Student: How does a nanobody grip a site where acidic side chains, greasy ones and exposed backbone lie side by side? Burying a polar group costs it its water, and the greasy parts need a close fit.

Tutor: That is the problem posed by NAD(P)H-dependent oxidoreductase subunit E from Eubacteriales, of which this sequence may be one domain. All the structures and outcomes here are computed, and none is measured.

Student: The target sequence is: MKRLQVQVCACNKCIMMGAMEIMENIESLKKLKVQLRLQTQIDLIMDKKICGDLSDDAAPVVIINDEVIEQATPEIVMEKIVKLTQRK

The starting nanobody is: QVQLQESGGGLVQAGGSLRVSCAASGRTSSILVTAWFRQAPGKEREFLAAMLSSGSTRYGDSVRGRFTISRDYAKNSVDLQLDGLRPEDTAVYYCAALVRGGSIREPESYGYWGQGTQVTVSS

Predicted structure:
């Protein structure tokens, strides 16, 4: 089974800049993948330390497997997840 | 700006071990990922391991189980323990810092690099 690790920074700065909406979109996608019996498992990890002491300009920070995304939006994150879960 | 300094390289016999260290200075709070790469003559830089600011780690496929990345809090360094060394591990080992978003495994994503430390494994 293919595993996709998604780490979303839950520090106050990242939450204020939209990390909660990102997390909610990922949770909705996880439910859909279970309902459709898709083979890719999404591991969502929330951690206040993901961005460390990064400047406000980087928030919110999301890491998908080996890709670090600064100034993340739900659209960017969901696009990356969909792309990584599709076979070509 | 970020400055990186590698140390710990040297000559070792096959099957032996070395520990290489990466000390960072300057604006170290801007570092998202500290990683180790290596480059043998005539080859491209190869990803070995990464330490994320969260403490999470990533490893290259070719070194799985033999190399271990860790953070030394006493020295404020990111170290790579090289075990089970083989002659094909001979290369210059580089420390790199990723300070903006990018791909952890791709050398072009890293904005700061150390000078490199030579590791030579004799047969």

Numbering runs sequentially along each chain, with no antibody scheme. Where does the binder sit?

Tutor: CDR1 meets a target loop at Asp53 and Leu54. CDR2 reaches Gln5, Gln7, Ile50 and Ile63, and also Asn65 and Asp66. CDR3 runs along the target from Asp66 to Glu70.

Student: Take R100V+G102I in CDR3. The binder's Arg100 forms a salt bridge with the target's Glu70, and Gly102 makes a backbone hydrogen bond with the target's Val68.

Tutor: The pair is predicted to be very harmful, and no reliable binding mode emerges. It removes a charge and adds bulk where the backbones meet, so either mutation could be responsible.

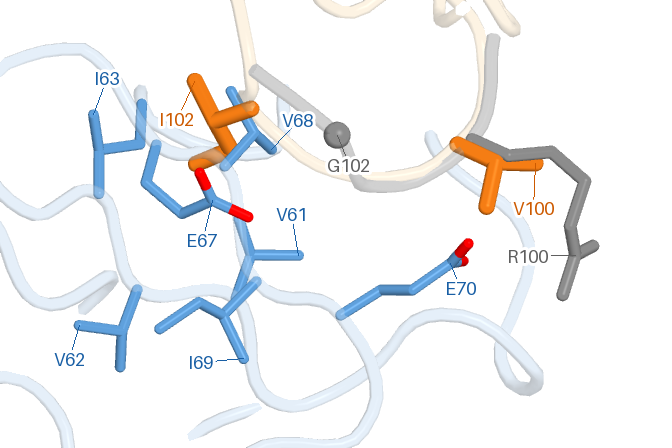
R100V+G102I overlaid on the earlier pose near the target's Val68 and Glu70, with old side chains gray, new ones orange and target residues blue. In every panel, a dashed line is a polar contact in that particular model; some don't hold up in repeat predictions, and the text doesn't count them.

Student: What about R105Y? Arg105, in CDR3, lies against the target's Asp66 and forms a salt bridge with it.

Tutor: The modelled interaction gets much weaker, and the pose becomes uncertain. Tyrosine is large but neutral, so the likely loss is the positive charge that suits the aspartate.

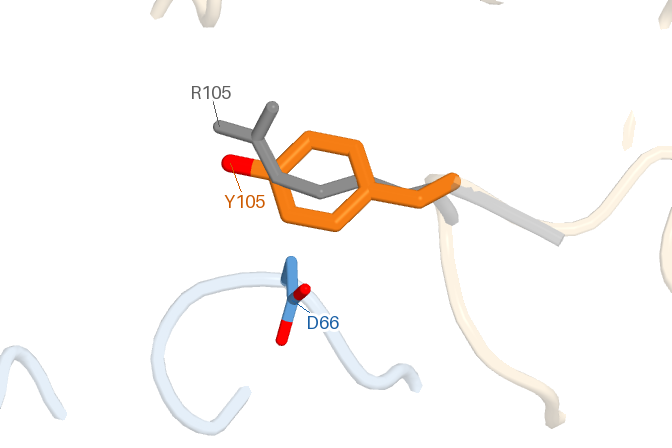
R105Y beside the target's Asp66.

Student: And S30W+S103K? Ser30 in CDR1 grazes the target's Leu54, while Ser103 in CDR3 brushes its Asp66 and Glu67.

Tutor: Together they are predicted to be harmless, with no real gain. Trp30 still only grazes Leu54, and Lys103 rests against Glu67 without a salt bridge. Both positions probably have room to spare. We keep the starting design.

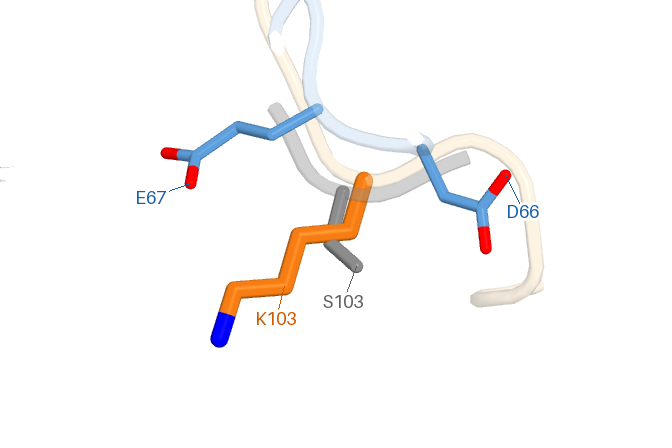
S103K near the target's Asp66 and Glu67.

Student: Next is S56R+S103N. Ser56 in CDR2 hydrogen-bonds to the target's Gln7, and Ser103 has those light contacts with the two acids.

Tutor: This variant is predicted to bind more tightly and becomes the current lead. The contacts don't explain why. Arg56 only skims Gln7 and Ile45, Asn103 stays as peripheral as the serine, and the binder's Arg58 loses its hydrogen bond to Gln7. Both mutations carry forward, though neither can be credited alone.

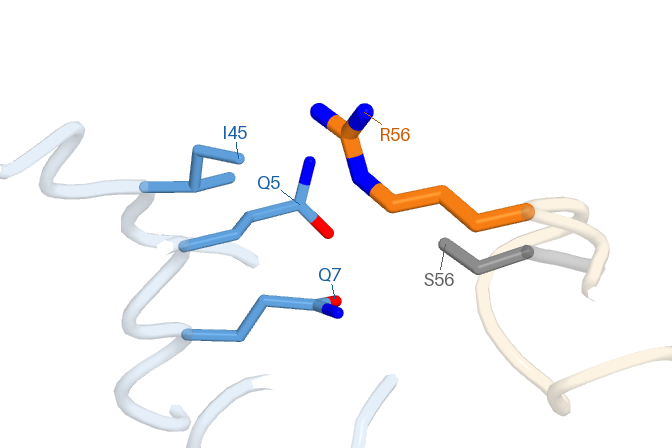
S56R near the target's Gln5, Gln7 and Ile45.

Student: How does L32V+G102S fare? In the current lead, Leu32 of CDR1 sits against the target's Cys51 and Leu54, and Gly102 keeps its backbone bond to Val68.

Tutor: The predicted effect is strongly negative, with no dependable pose. Valine may fall short of the greasy patch, serine may crowd the paired backbones, or both.

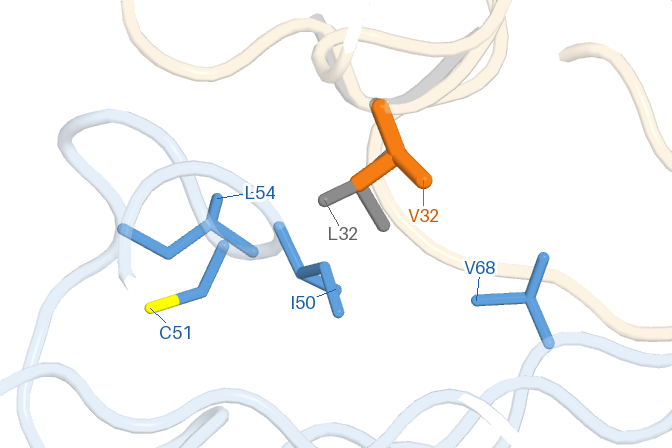
L32V overlaid on the earlier pose, with the target's Ile50, Cys51, Leu54 and Val68.

Student: Suppose the mutation is R100K, at the arginine that pairs with the target's Glu70.

Tutor: Predicted binding is about the same, and the current lead stays. Lys100 keeps the positive charge but hardly reaches Glu70, which suggests that this particular salt bridge is dispensable.

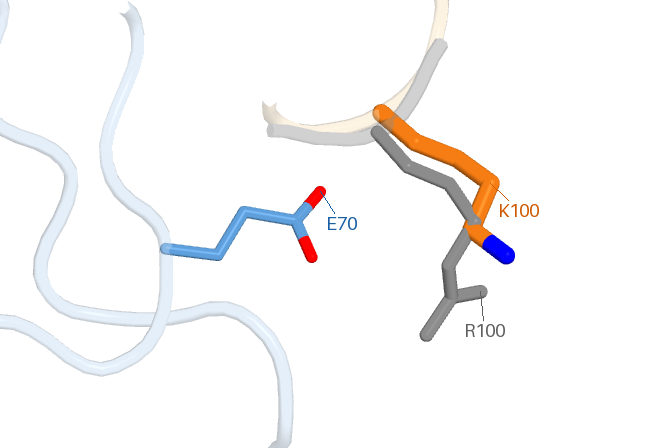
R100K beside the target's Glu70.

Student: What does G102I do alone, at the glycine bonded to the backbone of the target's Val68?

Tutor: It is computed to be highly unfavorable, leaving no convincing complex. Isoleucine has the backbone groups for that bond, but glycine can come closer and adopt angles that other residues resist. The branched side chain probably clashes or distorts the loop. That could account for the result with R100V+G102I, though it doesn't clear R100V.

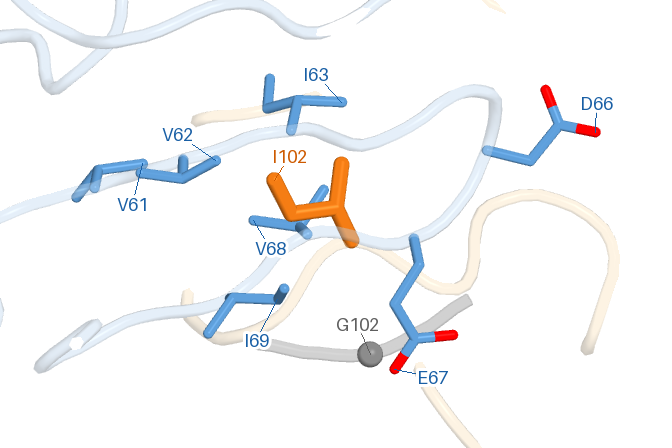
G102I overlaid on the earlier pose, among the target's Val61 to Ile63 and Asp66 to Ile69.

Student: Then S29A in CDR1. Ser29 lies against the target's Asp53 and hydrogen-bonds to it, including backbone to backbone.

Tutor: The predicted effect is neutral, and serine stays. Ala29 still touches Asp53, but the hydrogen bonds are gone. They may add little because water can serve the same groups about as well.

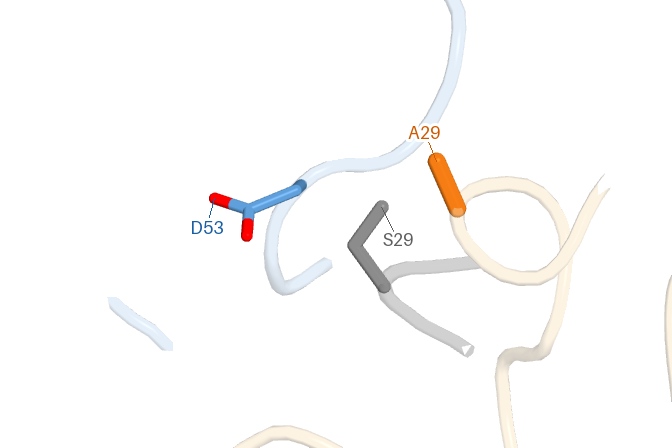
S29A beside the target's Asp53.

Student: Consider S54T+L98Q. The binder's Ser54, in CDR2, lightly touches the target's Gln7, Asp47 and Ile50. Its Leu98, in CDR3, rests on Val68.

Tutor: This variant is predicted to bind far more weakly, and its placement is unreliable. A polar amide is a poor substitute for leucine against valine, but threonine's extra methyl could also disturb CDR2. The two effects can't be separated.

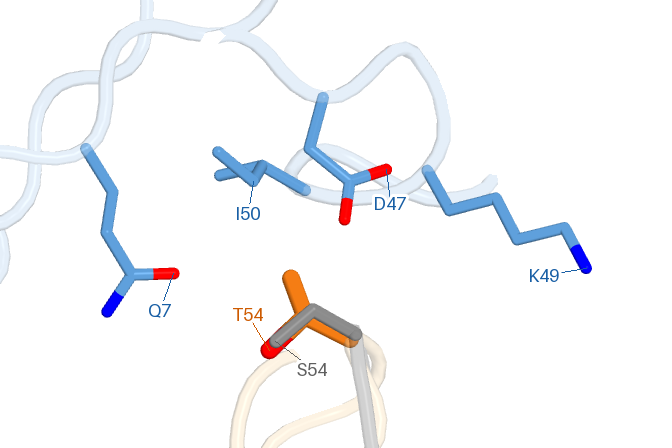
S54T overlaid on the earlier pose, near the target's Gln7, Asp47, Lys49 and Ile50.

Student: And L52D+R105Y? Leu52 in CDR2 just reaches the target's Gln7 and Ile63, and Arg105 pairs with Asp66.

Tutor: The modelled interaction weakens sharply, with no settled pose. R105Y did that alone in the starting design, so we learn little about Asp52, although a carboxylate near isoleucine could carry its own cost.

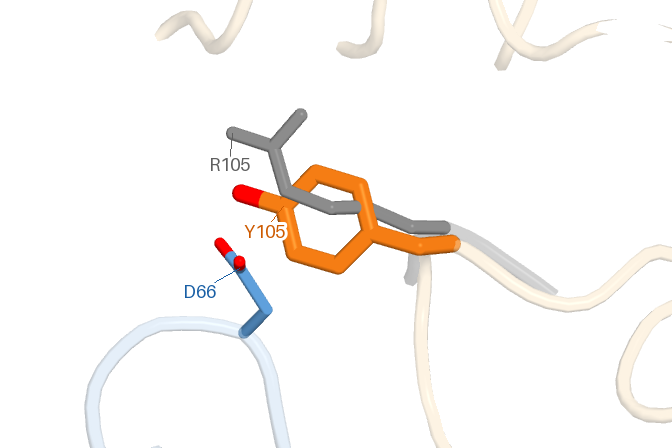
R105Y overlaid on the earlier pose, beside the target's Asp66.

Student: R100D+R105N replaces the arginines that form salt bridges with the target's Glu70 and Asp66. What happens?

Tutor: It is predicted to be severely harmful, and no trustworthy pose remains. Asp100 would set a negative charge near a glutamate, and Asn105 cannot offset the aspartate's charge. Both plausibly mismatch this acidic stretch, in unknown shares.

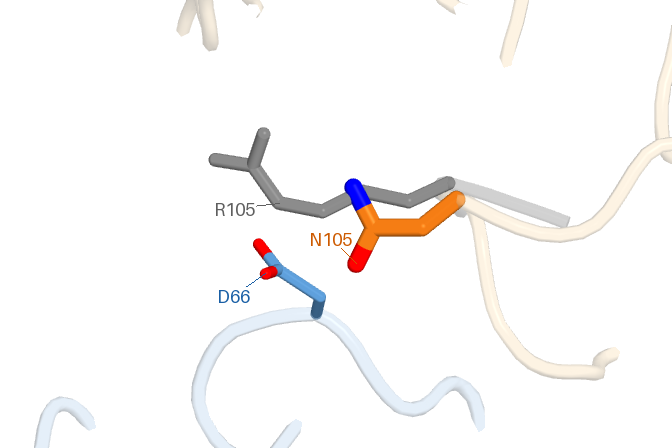
R105N overlaid on the earlier pose, next to the target's Asp66.

Student: How about L32Q, at the leucine that touches the target's Cys51 and Leu54?

Tutor: The predicted effect is negative. Gln32 keeps the contact with Leu54 and gains a hydrogen bond to Glu70, but no longer packs against Cys51. The new bond apparently doesn't repay the loss of hydrophobic contact.

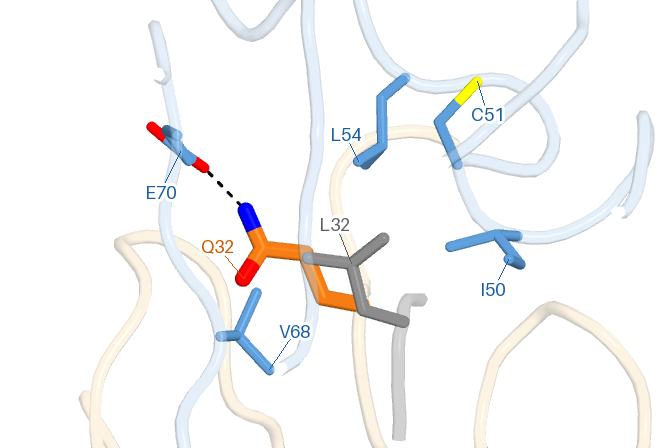
L32Q among the target's Ile50, Cys51, Leu54, Val68 and Glu70.

Student: Take L98Y+G101P in CDR3. Leu98 leans on the target's Val68, and Gly101 has faint contacts with Val68 and Glu70.

Tutor: The combination is computed to be very unfavorable and yields no credible pose. Tyrosine may be too large there, or proline, which restricts the backbone and lacks an amide hydrogen, may bend the loop away.

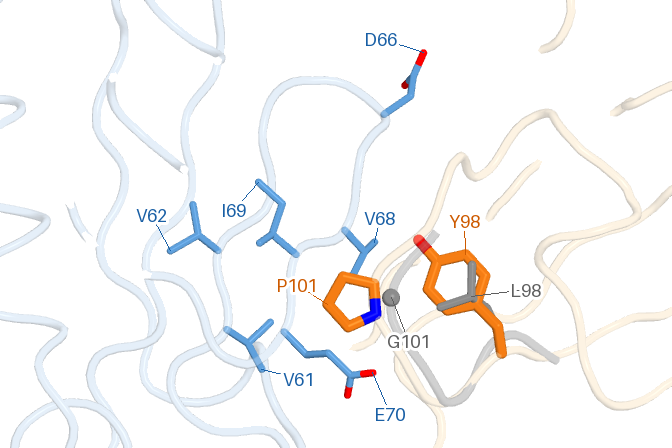
L98Y+G101P overlaid on the earlier pose, near the target's Val61, Val68, Ile69 and Glu70.

Student: What of V33F+I104Y? Val33 in CDR1 grazes the target's Val68. Ile104 in CDR3 lies against Asp66 and Val68 and makes a backbone hydrogen bond with Asp66.

Tutor: Predicted binding is much weaker, and the model cannot place the binder with confidence. Two aromatic rings arriving near Val68 may overfill the space, though either might be enough.

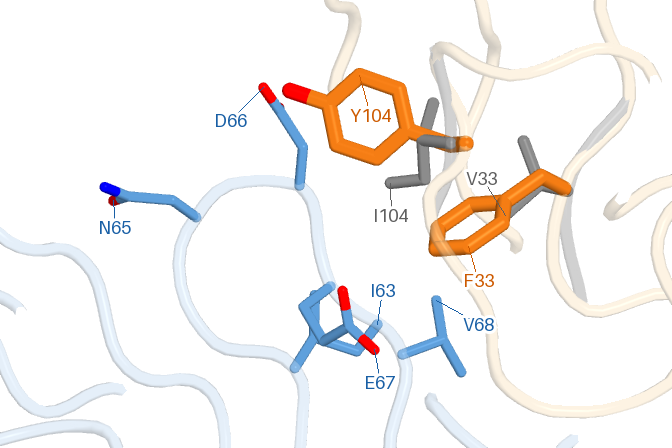
V33F+I104Y overlaid on the earlier pose, with the target's Ile63 and Asn65 to Val68.

Student: And I104G, which strips the side chain from that same contact with Asp66 and Val68?

Tutor: The modelled interaction gets far weaker, again without a reliable pose. Glycine could in principle keep the backbone bond, so the isoleucine side chain probably matters, by covering Val68, steadying the loop or both.

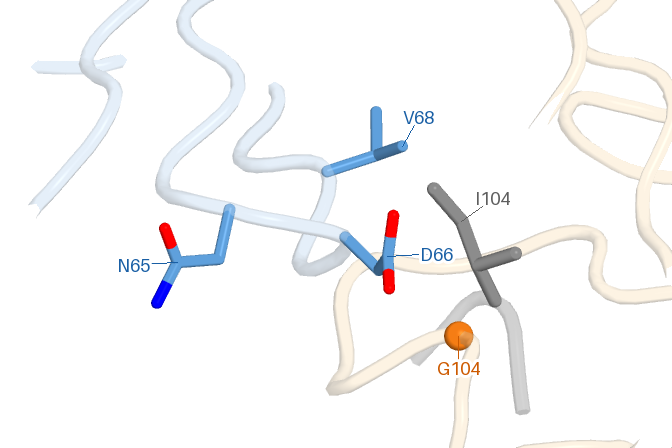
I104G near the target's Asn65, Asp66 and Val68.

Student: Now S53R+R100K. The binder's Ser53, in CDR2, hydrogen-bonds to the backbone of the target's Lys49 and Ile50, and Arg100 pairs with Glu70.

Tutor: The pair is predicted to be helpful, and both mutations enter the current lead. Arg53 gives up the serine's bonds and lies against Cys51 and Gly52, while Lys100 again has little contact with Glu70. Since R100K alone was neutral, Arg53 is the likelier source of the gain, perhaps because its long side chain covers more of the target loop.

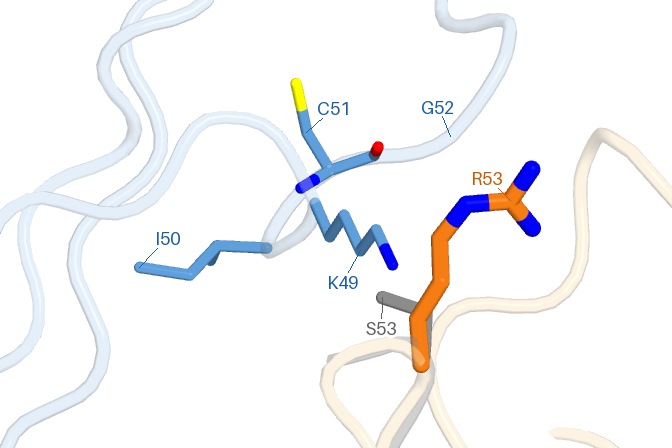
S53R along the target's Lys49, Ile50, Cys51 and Gly52.

Student: What does L32Y do? Leu32 still sits against the target's Cys51 and Leu54.

Tutor: It is computed to be favorable, and this variant becomes the current lead. Tyr32 keeps both contacts, extends to Val61, Val68 and Glu70, and hydrogen-bonds to Glu70. The binder's Leu98 also regains its packing against Val68. Glutamine bonded to Glu70 too and fared worse, so the advantage probably lies in a ring that fills the greasy patch while its hydroxyl reaches the acid.

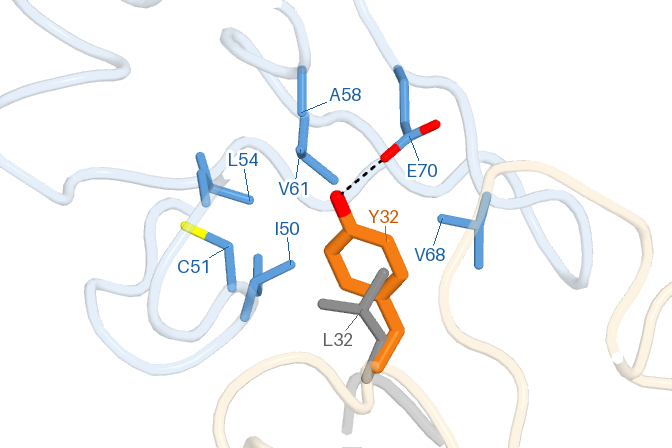
L32Y among the target's Cys51, Leu54, Val61, Val68 and Glu70.

Student: And G102M, at the glycine whose backbone pairs with the target's Val68?

Tutor: The predicted effect is heavily negative, with no well-defined pose. Methionine is flexible and unbranched, yet fares like isoleucine. Branching is therefore unlikely to be the whole problem, and the position seems to need glycine's small size or backbone freedom.

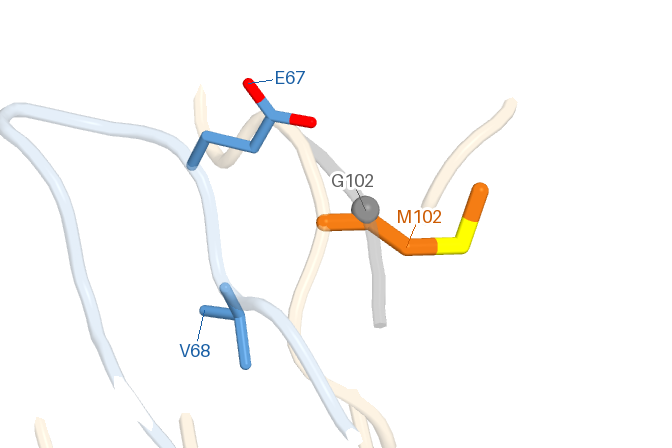
G102M overlaid on the earlier pose, beside the target's Glu67 and Val68.

Student: Which design comes out best overall?

Tutor: The one carrying L32Y+S53R+S56R+R100K+S103N. It is predicted to bind far more tightly than the start, with a confidently modelled interface. Its sequence is: QVQLQESGGGLVQAGGSLRVSCAASGRTSSIYVTAWFRQAPGKEREFLAAMLRSGRTRYGDSVRGRFTISRDYAKNSVDLQLDGLRPEDTAVYYCAALVKGGNIREPESYGYWGQGTQVTVSS

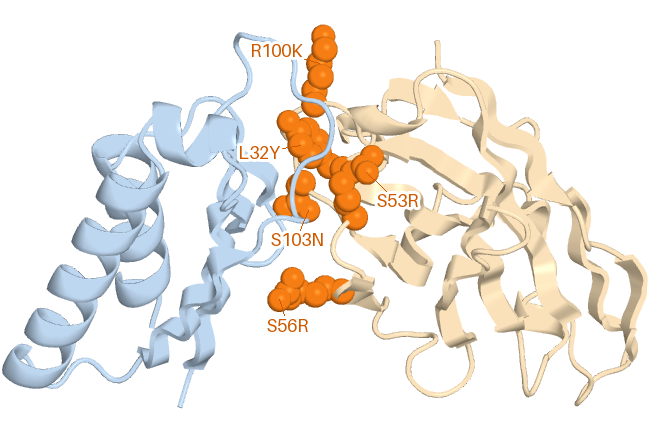
The whole final complex, with the target pale blue, the binder pale orange and the side chains that differ from the start as orange spheres.

Student: So what does this target want from a binder?

Tutor: The predictions favor a CDR3 that pairs its backbone with the target's Asp66 and Val68. That calls for glycine at binder position 102, a hydrophobic side chain such as isoleucine at 104, and arginine at 105 facing Asp66. At 32 they favor tyrosine, which spans the target's greasy patch and bonds to Glu70.

In CDR2, the final model has Arg53 lying along the target's Lys49 to Gly52, Arg56 forming a salt bridge with Asp47, and Arg58 bonding to Gln5, Asn65 and Asp66, although none is tested alone. Binder positions 29, 30 and 103 look tolerant, and 100 accepts lysine or arginine.

The predictions argue against bulk at 102, removing the side chain at 104, losing the charge at 105, and trading hydrophobic contact at 32 for a hydrogen bond. The substitutions at 33, 52, 54, 98 and 101 appear only in unfavorable pairs, so they warrant caution, but their individual effects remain unknown.